# Side-chain changes in a nanobody designed against a Hymenobacter lipocalin-like protein

The target was a lipocalin-like domain-containing protein from Hymenobacter, possibly a single domain of it: MKVLSYASLVLAATLFSACAKQDVAPEQASVVGSWQWQSSFCGWGGASSPATTGTSRQLLIGADGQAKMLENGVLRYTTPYVLSRHTSRLKNQEADFITFTAQQREYMVELNLQTRTLSLADDAYDGCSETYASANL

The starting binder was a 118-residue nanobody: QVQLQESGGGLVQAGGSLRLSCAASGSTSGIDGYGWYRQAPGKEREFVAAILGDGSTNYADSVKGRFTISRDNAKNTVYLQMNSLKPEDTAVYYCAVGKYEFFYRLYWGQGTQVTVSS

A model of the two together, with the target as the first chain:
Amino acid sequence: MKVLSYASLVLAATLFSACAKQDVAPEQASVVGSWQWQSSFCGWGGASSPATTGTSRQLLIGADGQAKMLENGVLRYTTPYVLSRHTSRLKNQEADFITFTAQQREYMVELNLQTRTLSLADDAYDGCSETYASANL
Amino acid sequence: QVQLQESGGGLVQAGGSLRLSCAASGSTSGIDGYGWYRQAPGKEREFVAAILGDGSTNYADSVKGRFTISRDNAKNTVYLQMNSLKPEDTAVYYCAVGKYEFFYRLYWGQGTQVTVSS
């Protein structure tokens, strides 16, 4: 079982005392967490994975607006990130996006809450996608 | 970043063979896979063959049994041996590498022309 209650009750609660609207976007809260890399797919007729590469990867998306990538437990990259919502070229409808600003790269982001998986994909026909599973519950 | 140079294309009669090469240079750390795609005039680019980091290979159905992909990791080079060539194999052939940076991405070469005459 789990637990919980972080001291998240601190100062932020007082800022909402009289405001009509909120500020924490649901999609930012949903992507925050620790995500274990499961596969990458770019149309090779197969996917790359920890089994095919011998490498584990963990994507940490922090509530502080920073994302980190660990490879085999070693921190390799840190970047600020920004969430946005705009029309997808592939879907021709609004979609959620994450931009990793140090890499200047934007990805369509999709969450599946039933399977607790995160998908990050290029918004392009011949692009790549990566799938991650929640590492912490 | 990573630079890819294809070679080995040309004109060949049907039934003949060619061997394509693609050398990767520059920022080559993180390369995990090599592949070949092709694009005939008026068509979309299509997958031909790939060899991944564990050595496994995948081929498009249209080339199985005729084409063989291989690599030389010491030279960061991938090869495509193309046998029993047919006129419908005529296309620009693009080398691709799969590379891990923050995320896994494909990088593409400039392409080399293969023309198979009947």

Residues are numbered sequentially along each chain, without an antibody scheme. Every structure and binding outcome described here was computed, not measured.

The site comprised a strand surface, including target Met69, Phe100, Tyr107 and Leu120, and a glycine-rich loop around target Trp44. The binder's CDR3 lay against the strands, while its CDR2 and framework met the loop. Each step altered the parent, meaning the best design so far.

Step 1. Together, the CDR3 changes Y100H, F103Y and R105P were predicted to diminish binding greatly. Binder Tyr100 had touched target Trp37, Thr53 and Arg57, Phe103 had filled a largely hydrophobic patch, and Arg105 had lain against the target's own Arg105. The variant had no reliable pose, so no single change could be blamed.

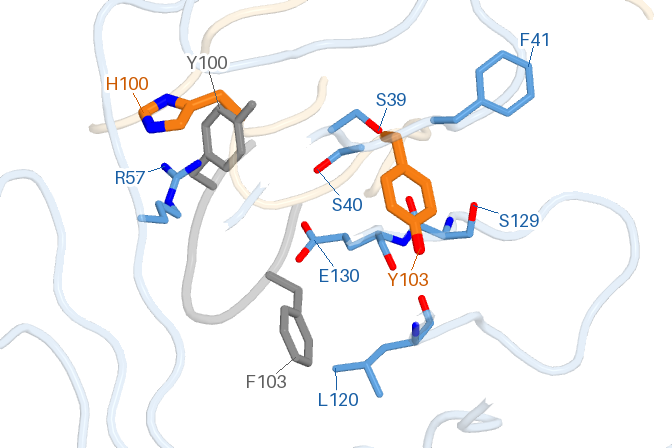
F103Y and Y100H overlaid on the parent's pose near target Arg57, Leu120 and Glu130, with old side chains gray, new ones orange and target residues blue. Here and below, any dashes link polar atoms that lie close in one sampled model; the description keeps to bonds found in a majority of the models.

Step 2. F103M was predicted to boost binding. The phenylalanine had contacted target Met69, Phe100, Tyr107, Leu120, Glu130 and Tyr132, whereas methionine kept Tyr107, Leu120 and Glu130. A flexible nonpolar chain may have fitted this patch more comfortably than a rigid ring. The variant became the parent.

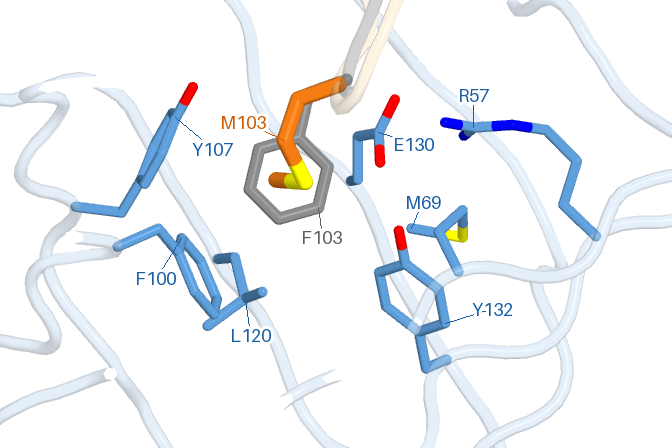
F103M among target Phe100, Tyr107, Leu120 and Glu130.

Step 3. G98R, in CDR3, left predicted binding about the same. Glycine had only grazed target Trp44, while arginine rested on Cys42 and Trp44 and hydrogen-bonded to Ser48. Neighbouring contacts also shifted, perhaps offsetting these gains, and the parent was retained.

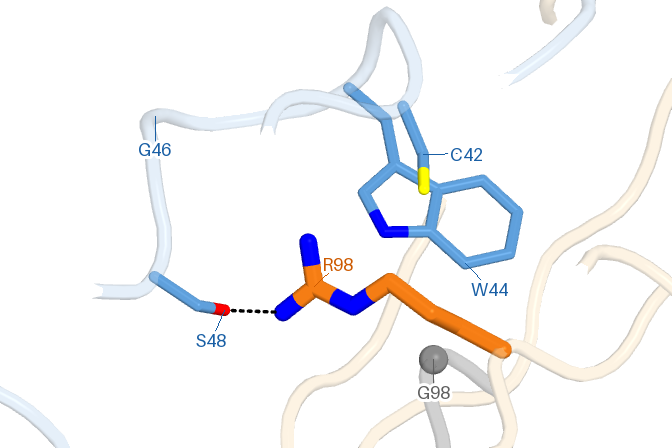
G98R beside target Cys42, Trp44 and Ser48.

Step 4. With D32L in CDR1 and F102H in CDR3, the nanobody was far less likely to bind, by the model. Binder Asp32 had hydrogen-bonded to target Ser48, and Phe102 had nestled among target Met69, Tyr77, Thr79, Phe100 and Gln103. No dependable pose emerged, and either the loss of a polar anchor or the more polar ring could have been responsible.

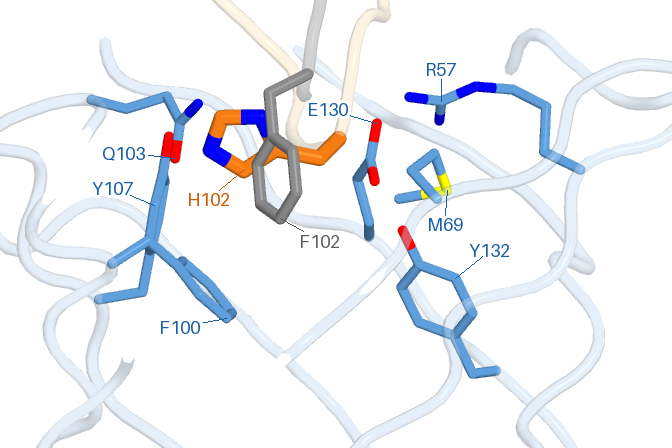
F102H overlaid on the parent's pose near target Met69, Phe100 and Gln103.

Step 5. G35S in CDR1, combined with G98N, made binding more likely, by the model. Both glycines had scarcely reached target Trp44. Binder Ser35 made no lasting contact, but Asn98 touched target Cys42 and hydrogen-bonded to Ser48. Binder Tyr37 gained a bond to the target's Trp44 backbone, and Phe47 and Ala50 met target Gly45, suggesting a better-seated loop. Both changes were carried forward, their separate contributions unknown.

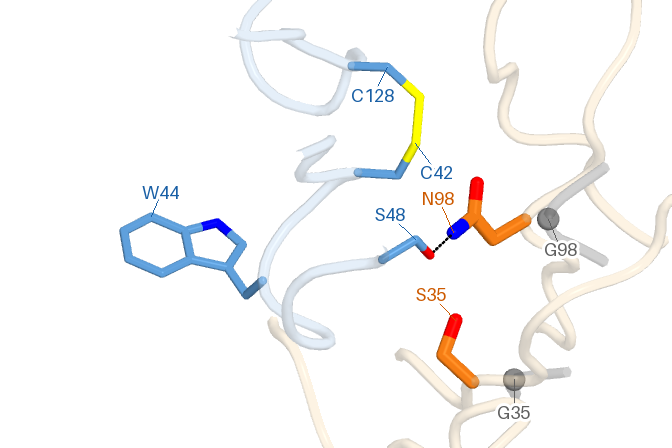
G98N and G35S near target Cys42, Trp44 and Ser48.

Step 6. N98K, Y100N and R105K made little difference to predicted binding. Binder Lys98 added a bond to the target's Gly46 backbone. Asn100 traded the tyrosine's contacts with target Arg57 and Tyr77 for a bond to Glu71, and Lys105 still faced the like charge of target Arg105. Gains and losses may have cancelled, and the parent stood.

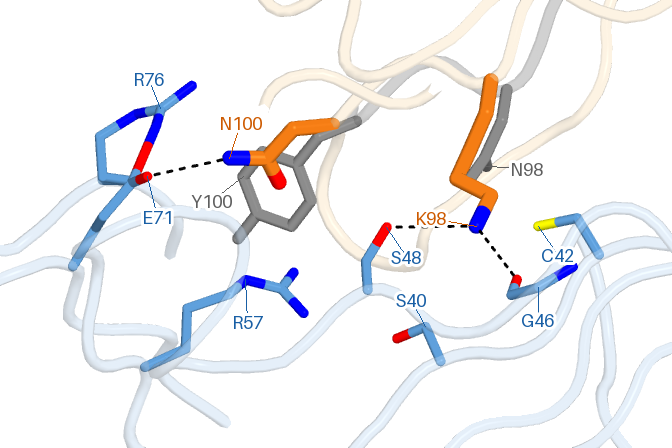
N98K and Y100N with target Gly46, Ser48, Arg57 and Glu71.

Step 7. The CDR3 pair N98Y and Y104D was predicted to diminish binding sharply. Binder Tyr98 lacked asparagine's bond to target Ser48. Tyr104 had covered target Trp37, Ser40 and Ser48 and hydrogen-bonded to Arg57. Aspartate formed a salt bridge with Arg57 but lost Trp37 and brought negative charge near target Glu130, costs that plausibly outweighed the bridge.

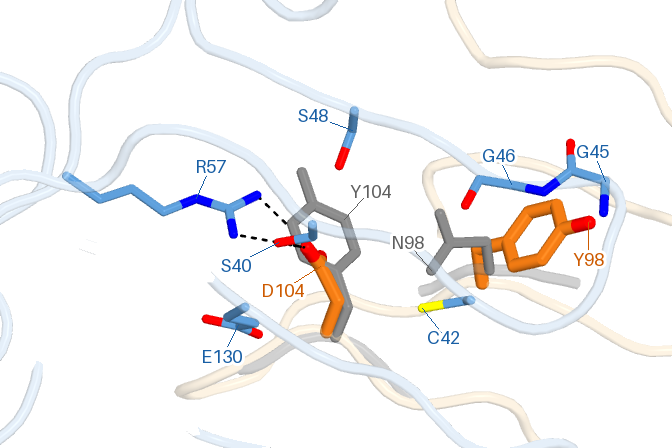
Y104D and N98Y with target Ser40, Ser48, Arg57 and Glu130.

Step 8. A variant carrying Y34M in CDR1 and N98R was less likely to bind, by the model. Binder position 34 made no steady contact before or after. Arg98 added a bond to the target's Gly46 backbone, but the bonds from binder Tyr37 to target Trp44 and binder Tyr104 to target Arg57 disappeared. Either change might have displaced these neighbours.

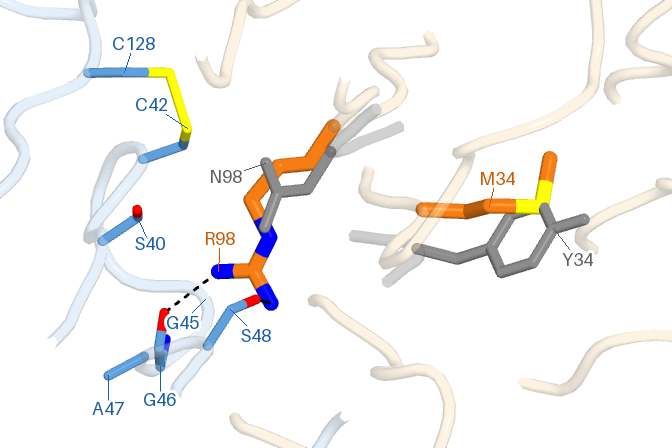
N98R and Y34M near target Cys42, Gly46 and Ser48.

Step 9. Y104P alone was predicted to diminish binding greatly. Proline touched target Ser40, Cys42, Cys128 and Glu130, but gave up the tyrosine's packing against Trp37 and its bond to Arg57. Lacking an amide hydrogen, it also lost the backbone bond to Glu130. The new packing was apparently a poor substitute.

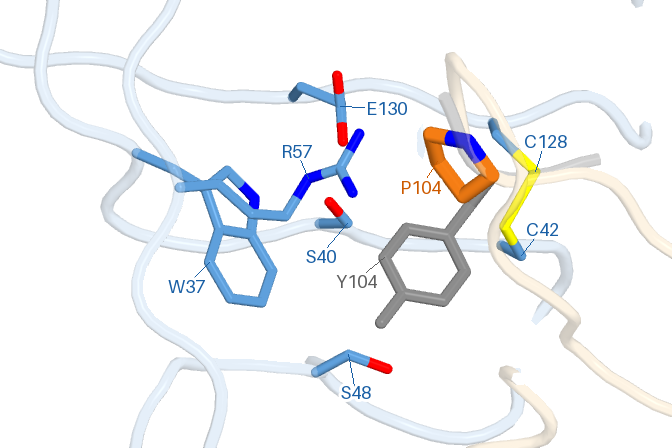
Y104P among target Trp37, Ser40, Arg57 and Glu130.

Step 10. F102Y left the nanobody far less likely to bind, by the model, which found no convincing pose. The change added only a hydroxyl, suggesting that the pocket around target Met69, Tyr77 and Phe100 lacked the room or a bonding partner for it.

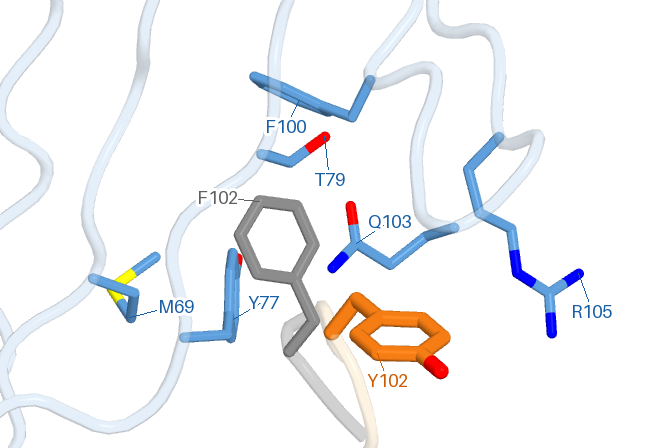
F102Y with target Met69, Tyr77, Thr79 and Phe100.

Step 11. L52V in CDR2, with F102N and R105S, was predicted to diminish binding severely, and the pose became uncertain. Binder Leu52 had rested on target Gly46. Serine removed the like charge facing target Arg105, but asparagine placed a polar amide where phenylalanine had packed, a plausible though unisolated cause.

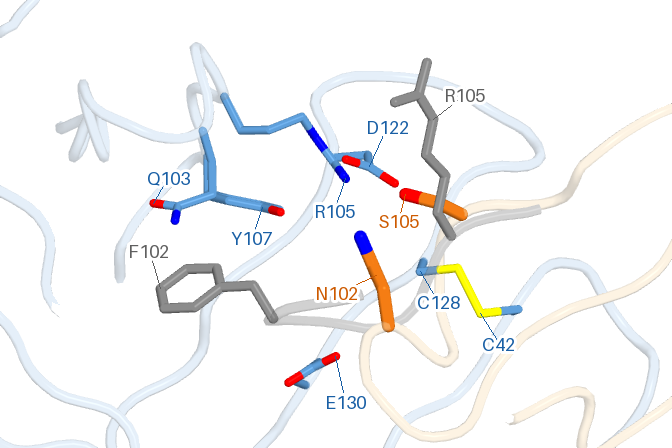
F102N and R105S overlaid on the parent's pose near target Gln103, Arg105 and Tyr107.

Step 12. Combining D32L with Y104F made binding much less likely, by the model. Binder Leu32 touched target Thr53 instead of bonding to Ser48. Phe104 preserved the ring packing and the backbone bond to target Glu130, but had no hydroxyl for Arg57. Contacts with target Gly45 and Gly46 also vanished. The two lost hydrogen bonds may have helped hold the interface in register.

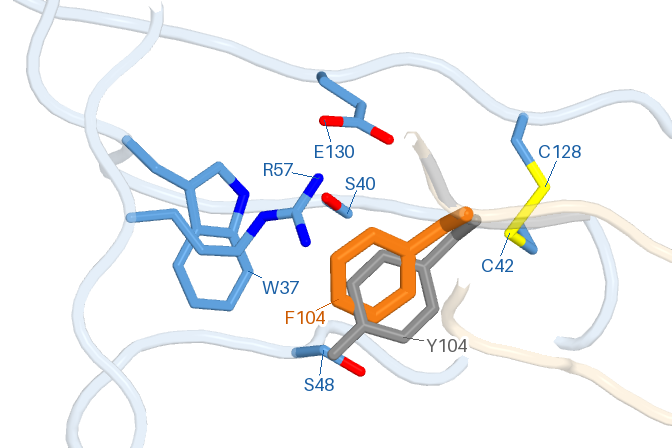
Y104F with target Trp37, Ser48, Arg57 and Glu130.

Step 13. L52P, Y100Q and Y104F were together predicted to diminish binding greatly. They replaced both binder tyrosines that had bonded to target Arg57 and constrained the CDR2 backbone beside target Gly46. Without a trustworthy pose, the cause remained unresolved.

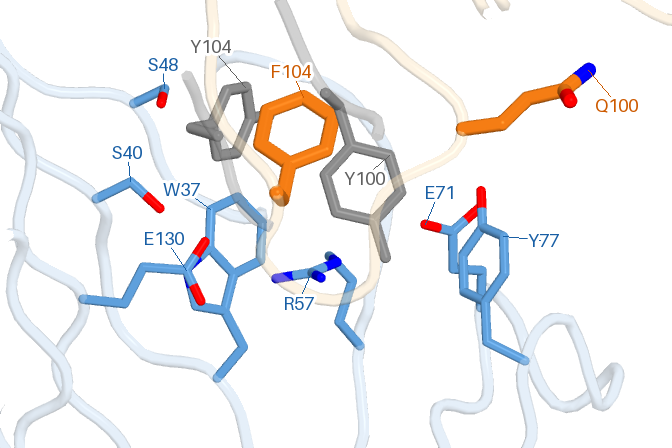
Y104F and Y100Q near target Trp37, Arg57 and Tyr77.

Step 14. F102V left predicted binding roughly unchanged, although the pose differed. Valine lost target Met69 and Thr79 but packed against Leu59, Tyr77 and Phe100, while its backbone bonded to Arg57, Tyr77 and Gln103. A smaller nonpolar residue thus seemed tolerable through rearrangement. The parent was kept.

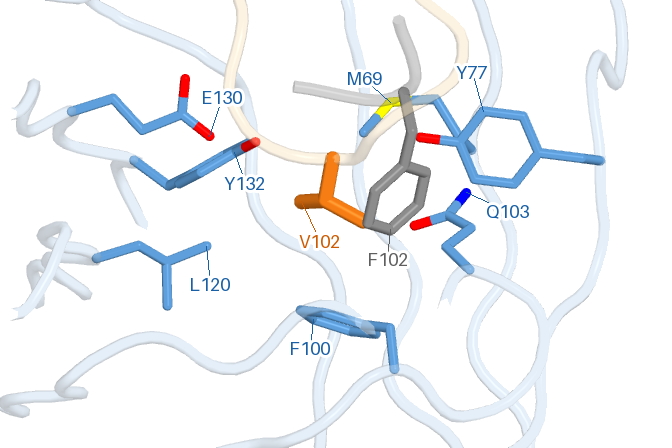
F102V with target Tyr77, Phe100 and Gln103.

Step 15. L52D, N98K and M103L were jointly predicted to boost binding. Binder Asp52 and Lys98 each gained a hydrogen bond to the target's Gly46 backbone, and Lys98 retained the contacts with Cys42 and Ser48. Leu103, like methionine in the parent, touched target Phe100, Tyr107, Leu120 and Glu130. Polar groups plausibly suited the loop's exposed backbone, though no change could be credited alone. All three were carried forward.

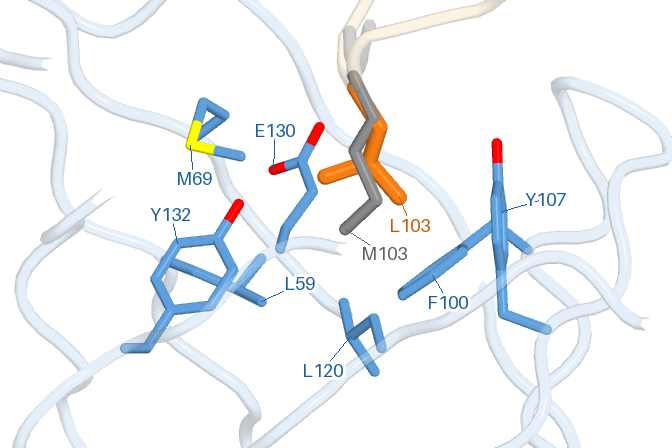
M103L among target Phe100, Tyr107, Leu120 and Glu130.

Step 16. K98R made binding less likely, by the model. Arginine reproduced lysine's contacts with target Cys42, Gly46 and Ser48, but binder Asp52 lost its bond to target Gly46, and binder Tyr100 its bond to target Arg57. The bulkier guanidinium group may have unsettled these neighbours, and lysine was retained.

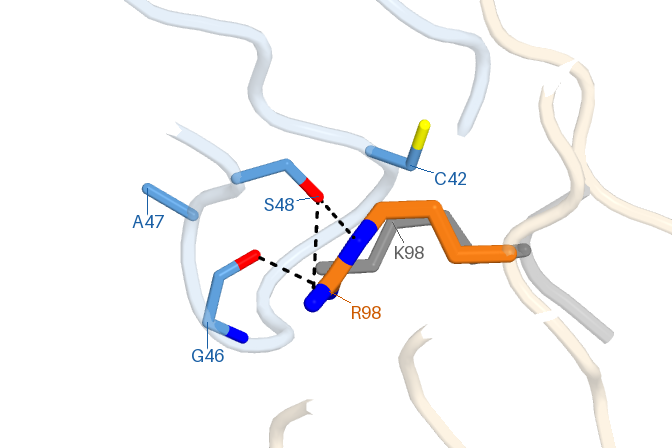
K98R beside target Cys42, Gly46 and Ser48.

The best design came from step 15 and differed from the start by G35S, L52D, G98K and F103L. It had a confidently modelled interface and was far more likely to bind than the starting nanobody, by the model.

Its sequence was: QVQLQESGGGLVQAGGSLRLSCAASGSTSGIDGYSWYRQAPGKEREFVAAIDGDGSTNYADSVKGRFTISRDNAKNTVYLQMNSLKPEDTAVYYCAVKKYEFLYRLYWGQGTQVTVSS

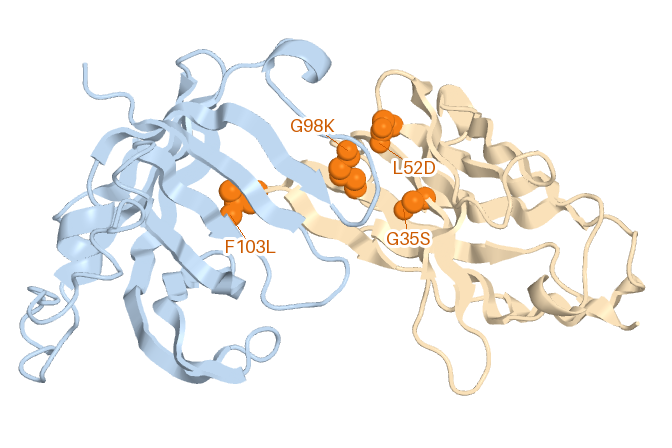
The final complex, with the target pale blue, the binder pale orange and side chains that differ from the start as orange spheres.

On the target's strands, the predictions favored phenylalanine at binder position 102 and an aliphatic side chain, methionine or leucine, at 103. They favored tyrosine at 104, whose ring covered target Trp37 while it bonded to Arg57 and the Glu130 backbone. Along the target's loop they favored polar partners: binder Asp52 and Lys98 for Gly46, and Asp32 and Lys98 for Ser48. Framework Tyr37, Phe47 and Arg45, never varied, engaged target Trp44 and Asp126.

The predictions argued against tyrosine at binder position 102, proline at 104, and arginine in place of Lys98. Histidine or asparagine at 102, aspartate or phenylalanine at 104, and leucine at 32 also fared poorly, though only alongside other changes. Whether relieving the like charge between the two Arg105 residues would help remained open.